# Reading a predicted interface on a CinA C-terminal domain

The target is the competence/damage-inducible CinA C-terminal domain protein from Pseudomonadota. The binder is a 72-residue minibinder made of three helices. Nothing here was measured in a lab: the structures are computed, and each effect was called from a structure prediction model's own score for the interface. Whether any of these designs really binds is unknown.

Target sequence: MTPDTSDTALRGLAERLGEAARINHHMLVTAESCTGGWIAKTLTDIAGSSAWFGCGIVAYSYEAKQSLLSVRPQTLEQYGAVSRETVIEMVSGALANTGATIAVAVTGIAGPGGGTDDKPVGTVWIAWKRRGGYPMAEVFHFDGDREAVRRKTVAAALHAMQSLTG

Starting design: SREEAEKAFNFFVDLYKSFDSPEDFYEYVKENKDAIKEEFKEIYKGYDDKDFETFLQYLEYYIAEDEYAARR

Modelled complex:
């Protein structure tokens, strides 16, 4: 079954997440690489989102991951940008550097190039975390072209943050 | 397991809260690393040294995120 990642479906996910965040008094932060800001865009499409969304960080380069999200140079050197270790540092840095209560971070290979045997195109690591909580992380292997991988990443990130609102 | 790692994390978060300051807790951790490692092993059954270093890293994230600690 192919998940629905249409603009309408993504907007619906953002509306439900925003309502849950408002009710449970959460402030969201996003840390994005391969999605280029699409998670934050989807959230800010919702009128009134400033009540529950405070900051979106697009950390596309190694340097930006280090300077904006406090990702360690050693982690990038040893594991690369698309890794459990990097995405956990991204999500933790997003919380440590902002006043948010829930964070999501994504890093991956949207394609069409950039894949390897170990990390083929469509490989995306997503981490999600409450302020003061234990970080969660999962790897996804999304099918489709660059846009499909990015859309599926947005949907998965919204679902991951939703799981933390209760 | 992840559940065991989270239990260990929560145990030491509670311990941190018993200290008057982050500096006192950092000094405790520095001076008692072997004892903390043994306590971690009691909770986290699949232990290895990388898991302990990862645990210490996550604890440092907690302290940085704690609003009270970050204000000090």
């Amino acid at each position: 079954m192919t998940p629905d990642t249409s603009d309408t479906a993504l907007r619906g996910l953002a509306e439900r997440l925003g309502e849950a965040a408002r009710i449970n008094h959460h402030m969201l932060v996003t840390a994005e690489s391969c999605t280029g800001g699409w998670i934050a865009k989807t959230l800010t499409d919702i009128a009134g989102s400033s009540a529950w969304f405070g900051c979106g960080i697009v950390a596309y380069s190694y340097e930006a991951k280090q300077s904006l999200l406090s990702v360690r140079p050693q982690t990038l050197e040893q594991y690369g940008a698309v890794s459990r270790e990097t995405v956990i540092e991204m999500v933790s840095g997003a919380l440590a550097n902002t006043g948010a209560t829930i964070a999501v971070a994504v890093t991956g290979i949207a394609g069409p190039g950039g894949g390897t045997d170990d990390k083929p195109v469509g490989t995306v690591w997503i981490a999600w975390k409450r302020r003061g909580g234990y970080p969660m992380a999962e790897v996804f292997h999304f099918d489709g072209d660059r846009e499909a991988v990015r859309r599926k990443t947005v949907a998965a990130a919204l679902h991951a943050m939703q799981s933390l609102t209760g | 397991s992840r559940e065991e790692a989270e239990k260990a994390f929560n145990f030491f978060v509670d311990l941190y809260k018993s200290f008057d300051s982050p500096e006192d807790f950092y000094e405790y951790v520095k001076e008692n690393k072997d004892a903390i490692k043994e306590e971690f092993k009691e909770i986290y059954k699949g232990y290895d040294d990388k898991d302990f270093e990862t645990f210490l890293q996550y604890l440092e994230y907690y302290i940085a995120e704690d609003e009270y600690a970050a204000r000090r």

In the starting model, helices 1 and 3 of the binder face the target. On helix 1, Arg2 packs against target Met136, while Ala5, Glu6 and Phe9 gather around target Tyr134. On helix 3, Tyr58 covers Ile88, Tyr134 and Pro135, Tyr61 rests on Glu89 and Ser92, and Tyr62 sits on Gly132. Glu65 is the busiest residue: it packs on Leu95 and Ala96, forms a salt bridge with Lys129, and hydrogen-bonds with Arg131 and Gly132. Lys50 pairs with Glu85, and Gln57 hydrogen-bonds to Glu89. Both chains have an Arg72, so the owner is always named below.

## 1. E6Q and Y58H

This variant changed two contact residues. Glu6, on helix 1, packed on target Tyr134. Tyr58, on helix 3, packed on target Ile88, Tyr134 and Pro135.

Here is the predicted call for E6Q with Y58H: binding is down, by a large margin. The starting design remained the current lead. The model gave no trustworthy placement for the variant, so its new contacts cannot be read. A likely factor is that histidine is smaller and more polar than tyrosine, a poorer match for a largely nonpolar patch.

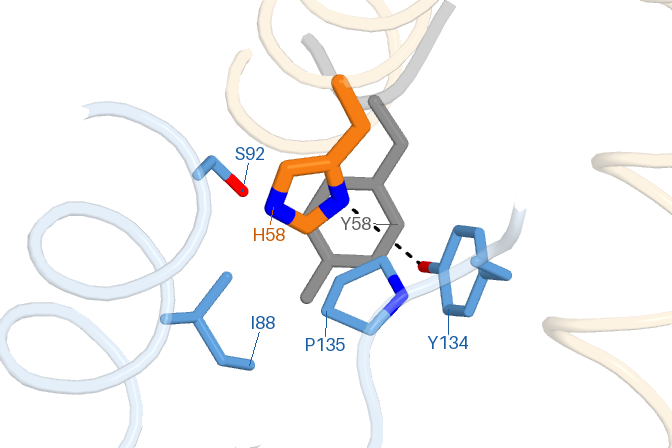
Close-up of Y58H near target Ile88, Ser92, Tyr134 and Pro135, with the old side chain gray, the new one orange and the target's residues blue. Here and below, any dashes link polar atoms that lie close in one sampled model; some don't hold up in repeat predictions, and the text doesn't count them.

## 2. F9E and E65Y

Phe9, on helix 1, packed on target Gly133 and Tyr134. Glu65, on helix 3, packed on Leu95 and Ala96, formed a salt bridge with Lys129, and hydrogen-bonded to the backbone of Gly132. Its own backbone also hydrogen-bonded to Arg131.

In the event of F9E and E65Y, affinity for the target will probably decrease, and greatly. The current lead did not change. Again the pose was too uncertain to interpret. The exchange put a charge where an aromatic ring had been and removed the charge that paired with Lys129, and either could plausibly hurt.

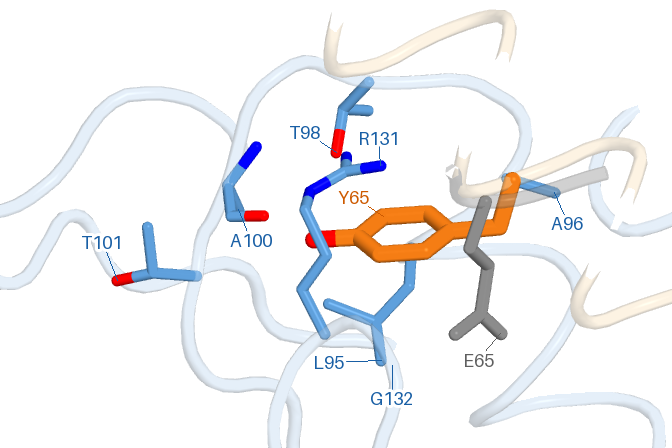
Close-up of E65Y, laid onto the earlier design's pose, with target Leu95, Ala96, Thr98, Ala100, Thr101, Arg131 and Gly132.

## 3. R2F, A5L and K50I

Two of these changes were on helix 1, where Arg2 packed on target Met136 and Ala5 on target Tyr134. The third was on helix 3, where Lys50 formed a salt bridge with target Glu85.

If this binder is edited by R2F, A5L and K50I, it is predicted to bind the target less strongly. The starting design stayed in front. No reliable pose came back, so the three effects cannot be separated. One probable cost is the Glu85 salt bridge, which isoleucine, having no charge, cannot make.

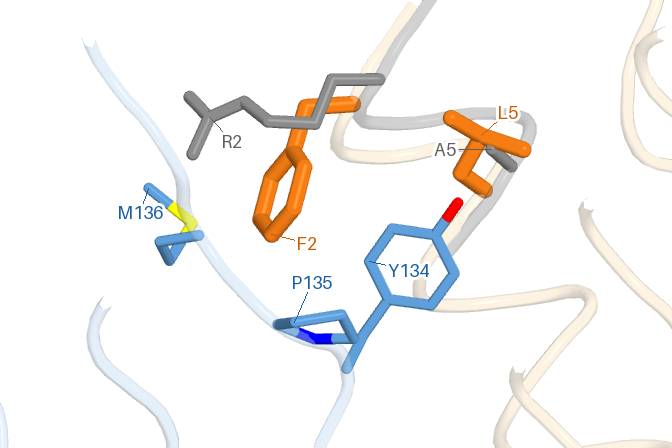
Close-up of R2F and A5L beside target Tyr134, Pro135 and Met136.

## 4. A5G and A69D

Ala5 packed on target Tyr134. Ala69, near the end of helix 3, had no lasting contact with the target.

Here is the predicted call for A5G with A69D: binding is up, by a large margin. This variant became the current lead. Gly5 made only slight contact with Tyr134, while Asp69 formed a salt bridge with target Arg131. Elsewhere, Phe9 reached Gly132, Phe55 packed on Tyr134, and Gln57 packed on the target's Arg72. The opposite charges of Asp69 and Arg131 offer a sensible explanation, though the share owed to A5G is unknown.

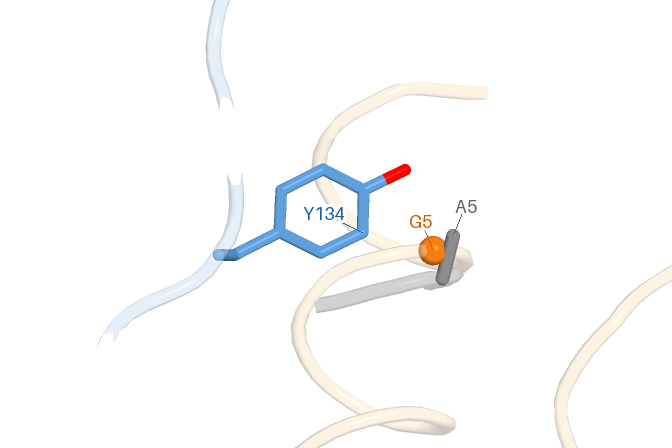
Close-up of A5G beside target Tyr134.

## 5. R2F, E6I and Y61T

In the current lead, Arg2 packed on target Met136, Glu6 on Tyr134, and Tyr61 on Ser92.

In the event of R2F, E6I and Y61T, affinity for the target will probably decrease, and greatly. The lead was kept. Phe2 lost its steady contact with the target, whereas Ile6 still packed on Tyr134 and Thr61 on Ser92. Lys50 picked up packing on target Tyr79. Threonine is much smaller than tyrosine and has no ring, so a thinner contact at position 61 may have contributed.

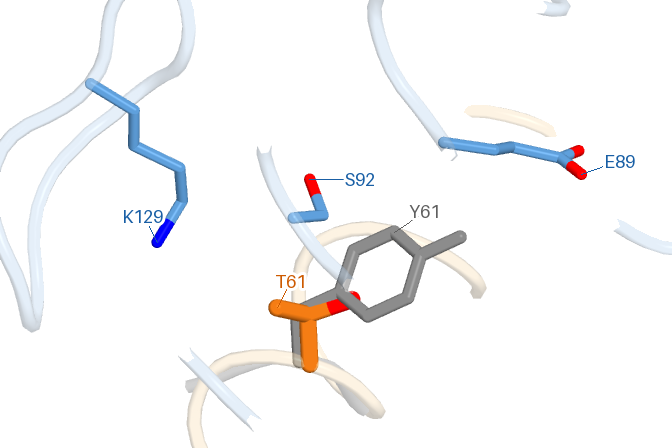
Close-up of Y61T near target Glu89, Ser92 and Lys129.

## 6. F9L and Y68R

Phe9 packed on target Gly132, Gly133 and Tyr134. Tyr68, late in helix 3, packed on Asn97, Thr98 and Gly99 and hydrogen-bonded to the backbone of Gly99.

If this binder is edited by F9L and Y68R, it is predicted to bind the target much less strongly. The lead held. Leu9 kept Gly133 and Tyr134 but not Gly132. Arg68 packed on Thr98 and Gly99 and hydrogen-bonded to the backbone of Thr98, yet it also sat close to target Arg131. Contacts from binder Gln57 and Glu60 to the target's Arg72 disappeared. Repulsion between like charges at Arg131 is a reasonable suspect.

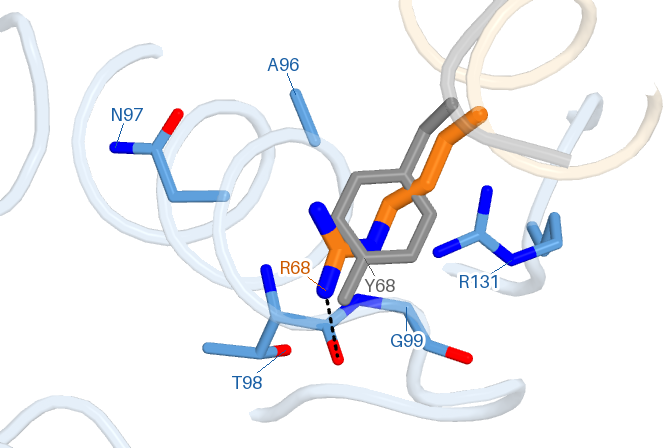
Close-up of Y68R among target Ala96, Asn97, Thr98, Gly99 and Arg131.

## 7. R2Q, E39K and Q57I

Arg2 packed on target Met136. Glu39, on helix 2, had no lasting contact. Gln57 packed on the target's Arg72 and hydrogen-bonded to Glu89.

Here is the predicted call for R2Q, E39K and Q57I: binding is up. The variant became the current lead. Gln2 packed on both Tyr134 and Met136, Lys39 still touched nothing lastingly, and Ile57 kept its packing on Arg72 without the Glu89 hydrogen bond. Tyr61 now hydrogen-bonded to Glu89 and to the backbone of Ser70, and packed on Gly93. Phe9 lost Gly132, and Glu60 lost its salt bridge with the target's Arg72. The added Tyr61 contacts may account for the gain, but no single change can claim it.

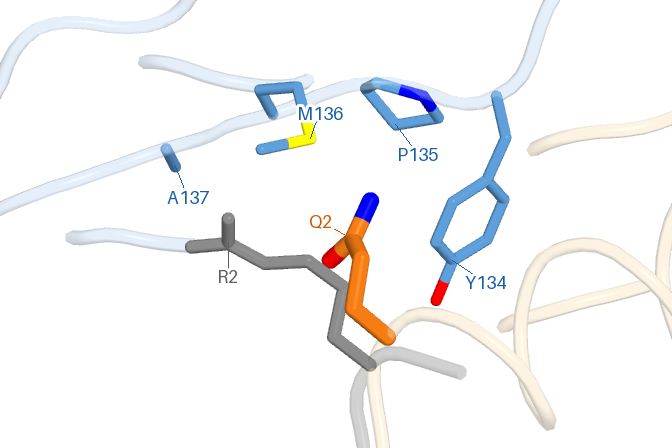
Close-up of R2Q near target Tyr134, Pro135, Met136 and Ala137.

## 8. E4K and T54M

Neither Glu4, on helix 1, nor Thr54, on helix 3, had a lasting contact with the target.

In the event of E4K and T54M, affinity for the target will probably increase. This variant took over as the current lead. Lys4 still made no steady contact, and Met54 only grazed target Tyr134, while Phe9 gave up Gly133. These contacts do not explain the improvement.

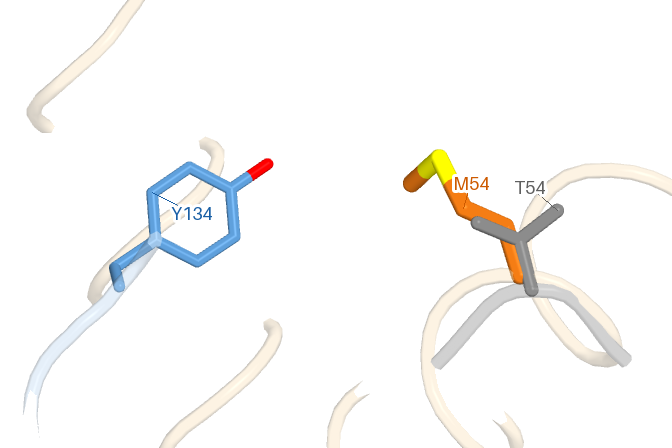
Close-up of T54M beside target Tyr134.

## 9. A64V and R72N

Ala64, on helix 3, lightly touched target Ala96. The binder's Arg72, in the tail loop, packed on Gly99 and hydrogen-bonded to its backbone, despite lying near the like-charged Arg131.

If this binder is edited by A64V and R72N, it is predicted to bind the target much less strongly. The current lead stood. Val64 touched Ala96 as lightly as before, but Asn72 had no steady contact. Gln2 gained a hydrogen bond to the backbone of Ala137 and Phe9 regained Gly132 and Gly133, while Phe55, Ile57 and Tyr61 each lost a contact. Asparagine is shorter than arginine, which may be why the Gly99 contact vanished.

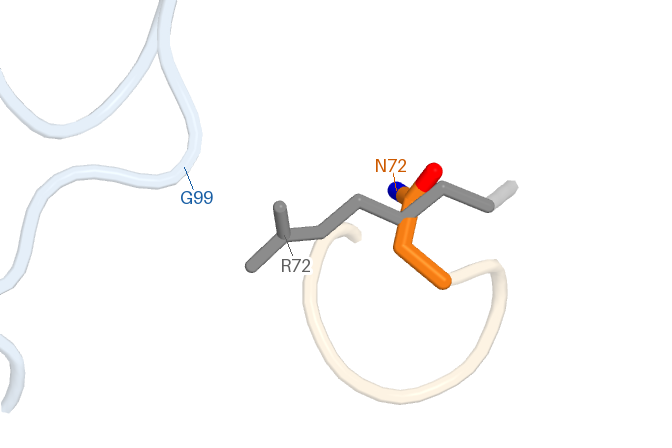
Close-up of R72N near target Gly99.

## 10. F9Q, A64E and R72P

Phe9 now packed on target Tyr134 alone, Ala64 brushed Ala96, and the binder's Arg72 held Gly99 by packing and a hydrogen bond.

Here is the predicted call for F9Q, A64E and R72P: binding is down, by a large margin. The lead was unchanged. Gln9 still packed on Tyr134 and Glu64 still brushed Ala96, but Pro72 had no steady contact. Lys50 regained its salt bridge with Glu85, while Phe55 lost Tyr134 and Tyr61 lost both hydrogen bonds. Proline's side chain cannot hydrogen-bond as arginine's does, a probable part of the loss.

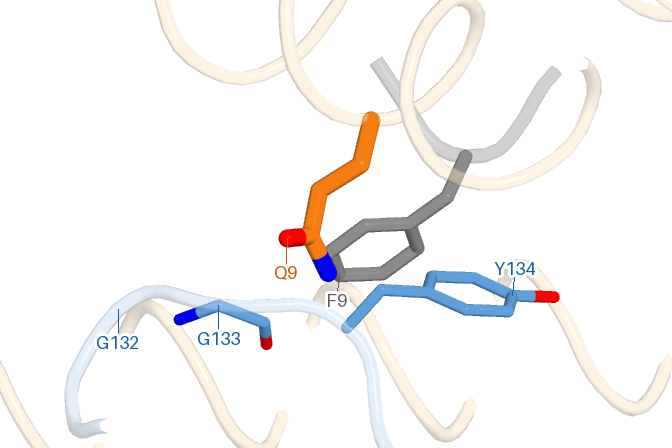
Close-up of F9Q near target Gly132, Gly133 and Tyr134.

## 11. Y61H, E65P and Y68N

All three residues lie on helix 3. Tyr61 hydrogen-bonded to Glu89 and the backbone of Ser70, and packed on Glu89, Ser92 and Gly93. Glu65 kept its earlier contacts and also packed on Arg131. Tyr68 packed on Asn97, Thr98 and Gly99.

In the event of Y61H, E65P and Y68N, affinity for the target will probably decrease, and greatly. The lead survived. The model could not place this variant with confidence. Proline tends to break helices and carries no charge for Lys129, so E65P is a strong suspect, though not an isolated one.

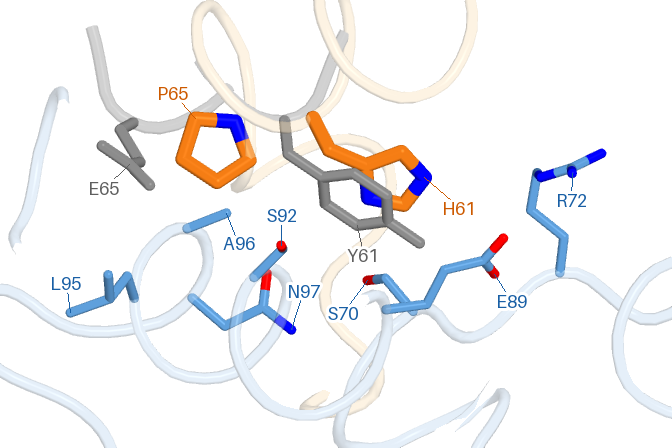
Close-up of Y61H and E65P, laid onto the earlier design's pose, with target Ser70, Arg72, Glu89, Ser92, Leu95, Ala96 and Asn97.

## 12. K50M, Y61W and E65F

Lys50 made faint contact with target Tyr79. Tyr61 and Glu65 had the same contacts as in the previous comparison.

If this binder is edited by K50M, Y61W and E65F, it is predicted to bind the target much less strongly. The current lead remained. Here too the pose was unreliable. Phenylalanine cannot replace glutamate's salt bridge with Lys129, which probably mattered.

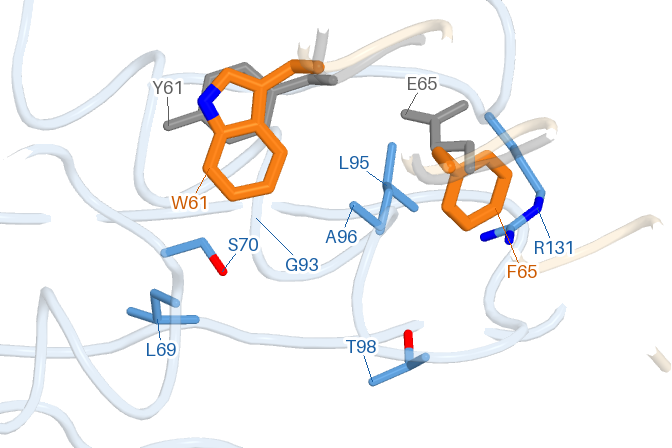
Close-up of Y61W and E65F, laid onto the earlier design's pose, with target Leu69, Ser70, Gly93, Leu95, Ala96, Thr98 and Arg131.

## 13. Q2I, E6I and Y68Q

Gln2 packed on target Met136, Glu6 on Tyr134, and Tyr68 on Asn97, Thr98 and Gly99.

Here is the predicted call for Q2I, E6I and Y68Q: binding is down, by a large margin. The lead was retained. Ile2 and Ile6 kept their predecessors' packing. Gln68 hydrogen-bonded to Arg131 and the backbone of Ala96, but its packing was gone. Phe9, Lys50 and Glu60 gained contacts, while Phe55 lost Tyr134 and Tyr61 lost its hydrogen bonds. Glutamine has no aromatic ring, and the new polar contacts apparently did not compensate.

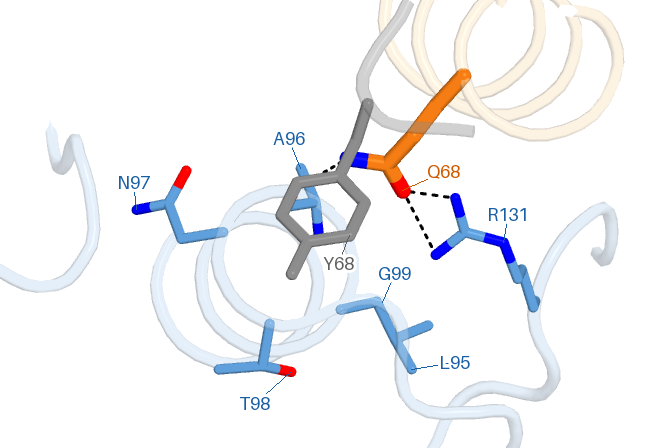
Close-up of Y68Q near target Leu95, Ala96, Asn97, Thr98, Gly99 and Arg131.

## 14. G5A and I57Q

This variant restored two starting residues. Gly5 barely met target Tyr134, and Ile57 packed on the target's Arg72.

In the event of G5A and I57Q, affinity for the target will probably decrease. The lead stayed put. Ala5 packed on Tyr134, and Gln57 packed on Arg72 and hydrogen-bonded to Glu89. Tyr61, however, lost both hydrogen bonds and its packing on Gly93. Gln57 may compete with Tyr61 for Glu89.

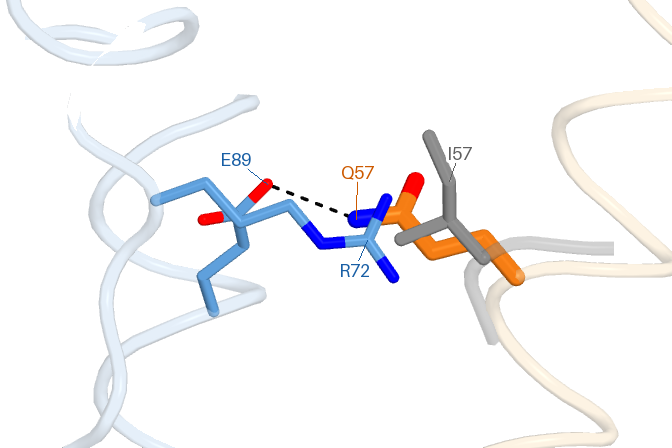
Close-up of I57Q near target Arg72 and Glu89.

## 15. Q2M, I57K and R72Q

Gln2 packed on target Met136, Ile57 on the target's Arg72, and the binder's Arg72 on Gly99, with a hydrogen bond to that residue's backbone.

If this binder is edited by Q2M, I57K and R72Q, it is predicted to bind the target much less strongly. The current lead was kept. Met2 still packed on Met136. Lys57 packed on Arg72 and formed a salt bridge with Glu89, but Gln72 had no steady contact, and Tyr61 lost the same contacts as in the previous variant. The missing Gly99 anchor probably contributed.

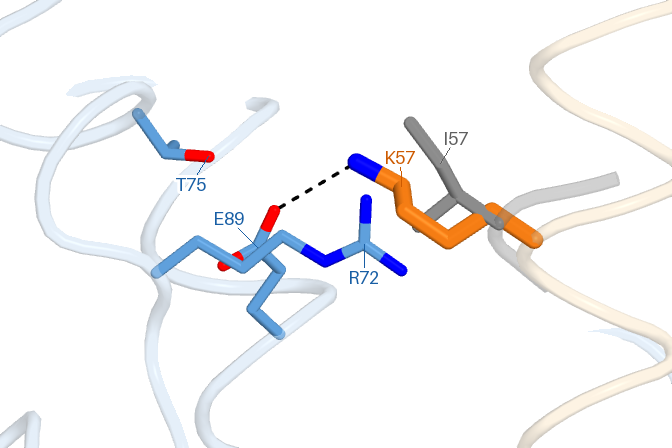
Close-up of I57K near target Arg72, Thr75 and Glu89.

## 16. I57V and Y62F

Ile57 packed on the target's Arg72, and Tyr62 on Gly132.

Here is the predicted call for I57V with Y62F: binding is down. The lead did not move. Val57 and Phe62 kept those contacts. Phe9, Lys50 and Met54 gained some, and only Phe55's packing on Tyr134 was lost. Valine is slightly smaller and phenylalanine lacks tyrosine's hydroxyl, but the contacts do not clearly explain the drop.

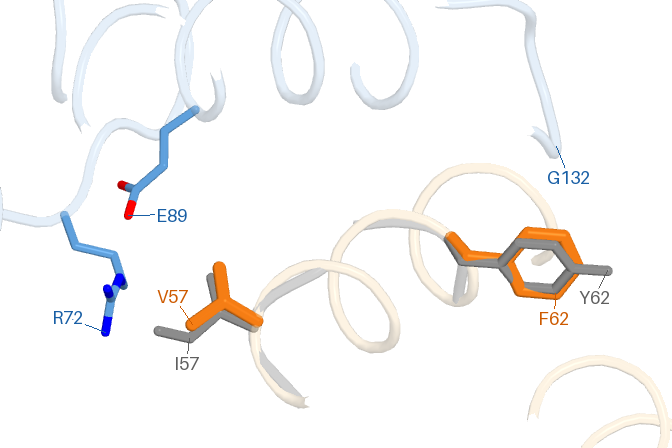
Close-up of I57V and Y62F near target Arg72, Glu89 and Gly132.

## The final design

The best design overall was the variant with E4K and T54M, which also carried A5G, A69D, R2Q, E39K and Q57I. Its binding is predicted to be far stronger than the starting design's.

Final design: SQEKGEKAFNFFVDLYKSFDSPEDFYEYVKENKDAIKEKFKEIYKGYDDKDFEMFLIYLEYYIAEDEYDARR

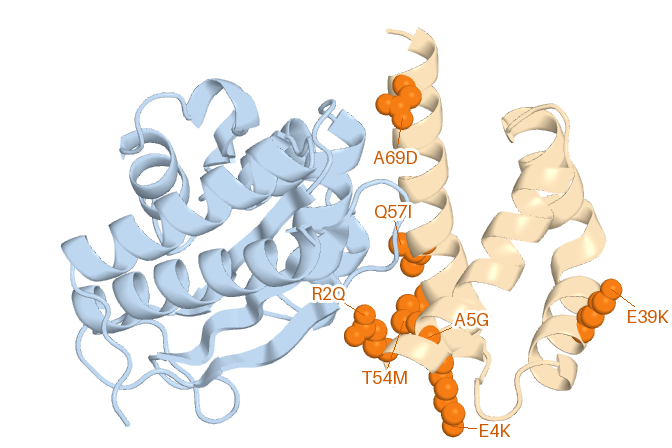
The whole final complex, with the target pale blue, the binder pale orange and the side chains that differ from the start shown as orange spheres.

## What this target wants from a binder

The predictions favor a helix 3 that carries most of the interface. Position 65 should stay glutamate, facing Lys129 and Gly132; tyrosine, proline and phenylalanine all came with large predicted losses. Tyrosine is favored at 61, over threonine, histidine and tryptophan, and at 68, over arginine, asparagine and glutamine. Tyr58 suits the patch around Ile88, Tyr134 and Pro135, though only histidine was tried there.

Near the binder's end, an aspartate at 69 can pair with Arg131, and an arginine at 72 can hold Gly99; asparagine, proline and glutamine all lost that hold. At 57, isoleucine looks better than glutamine, lysine or valine, even though the first two gained polar contacts with Glu89.

Helix 1 plays a supporting part around Tyr134 and Met136. Phenylalanine at 9 is favored over glutamate, leucine and glutamine, and glutamine at 2 sat in the best designs, while phenylalanine, isoleucine and methionine there came only with losses. What to avoid is extra positive charge beside Arg131, proline within helix 3, and trading its tyrosines for smaller or more polar groups. Every variant combined changes, so these are leanings, and single changes would be the way to test them.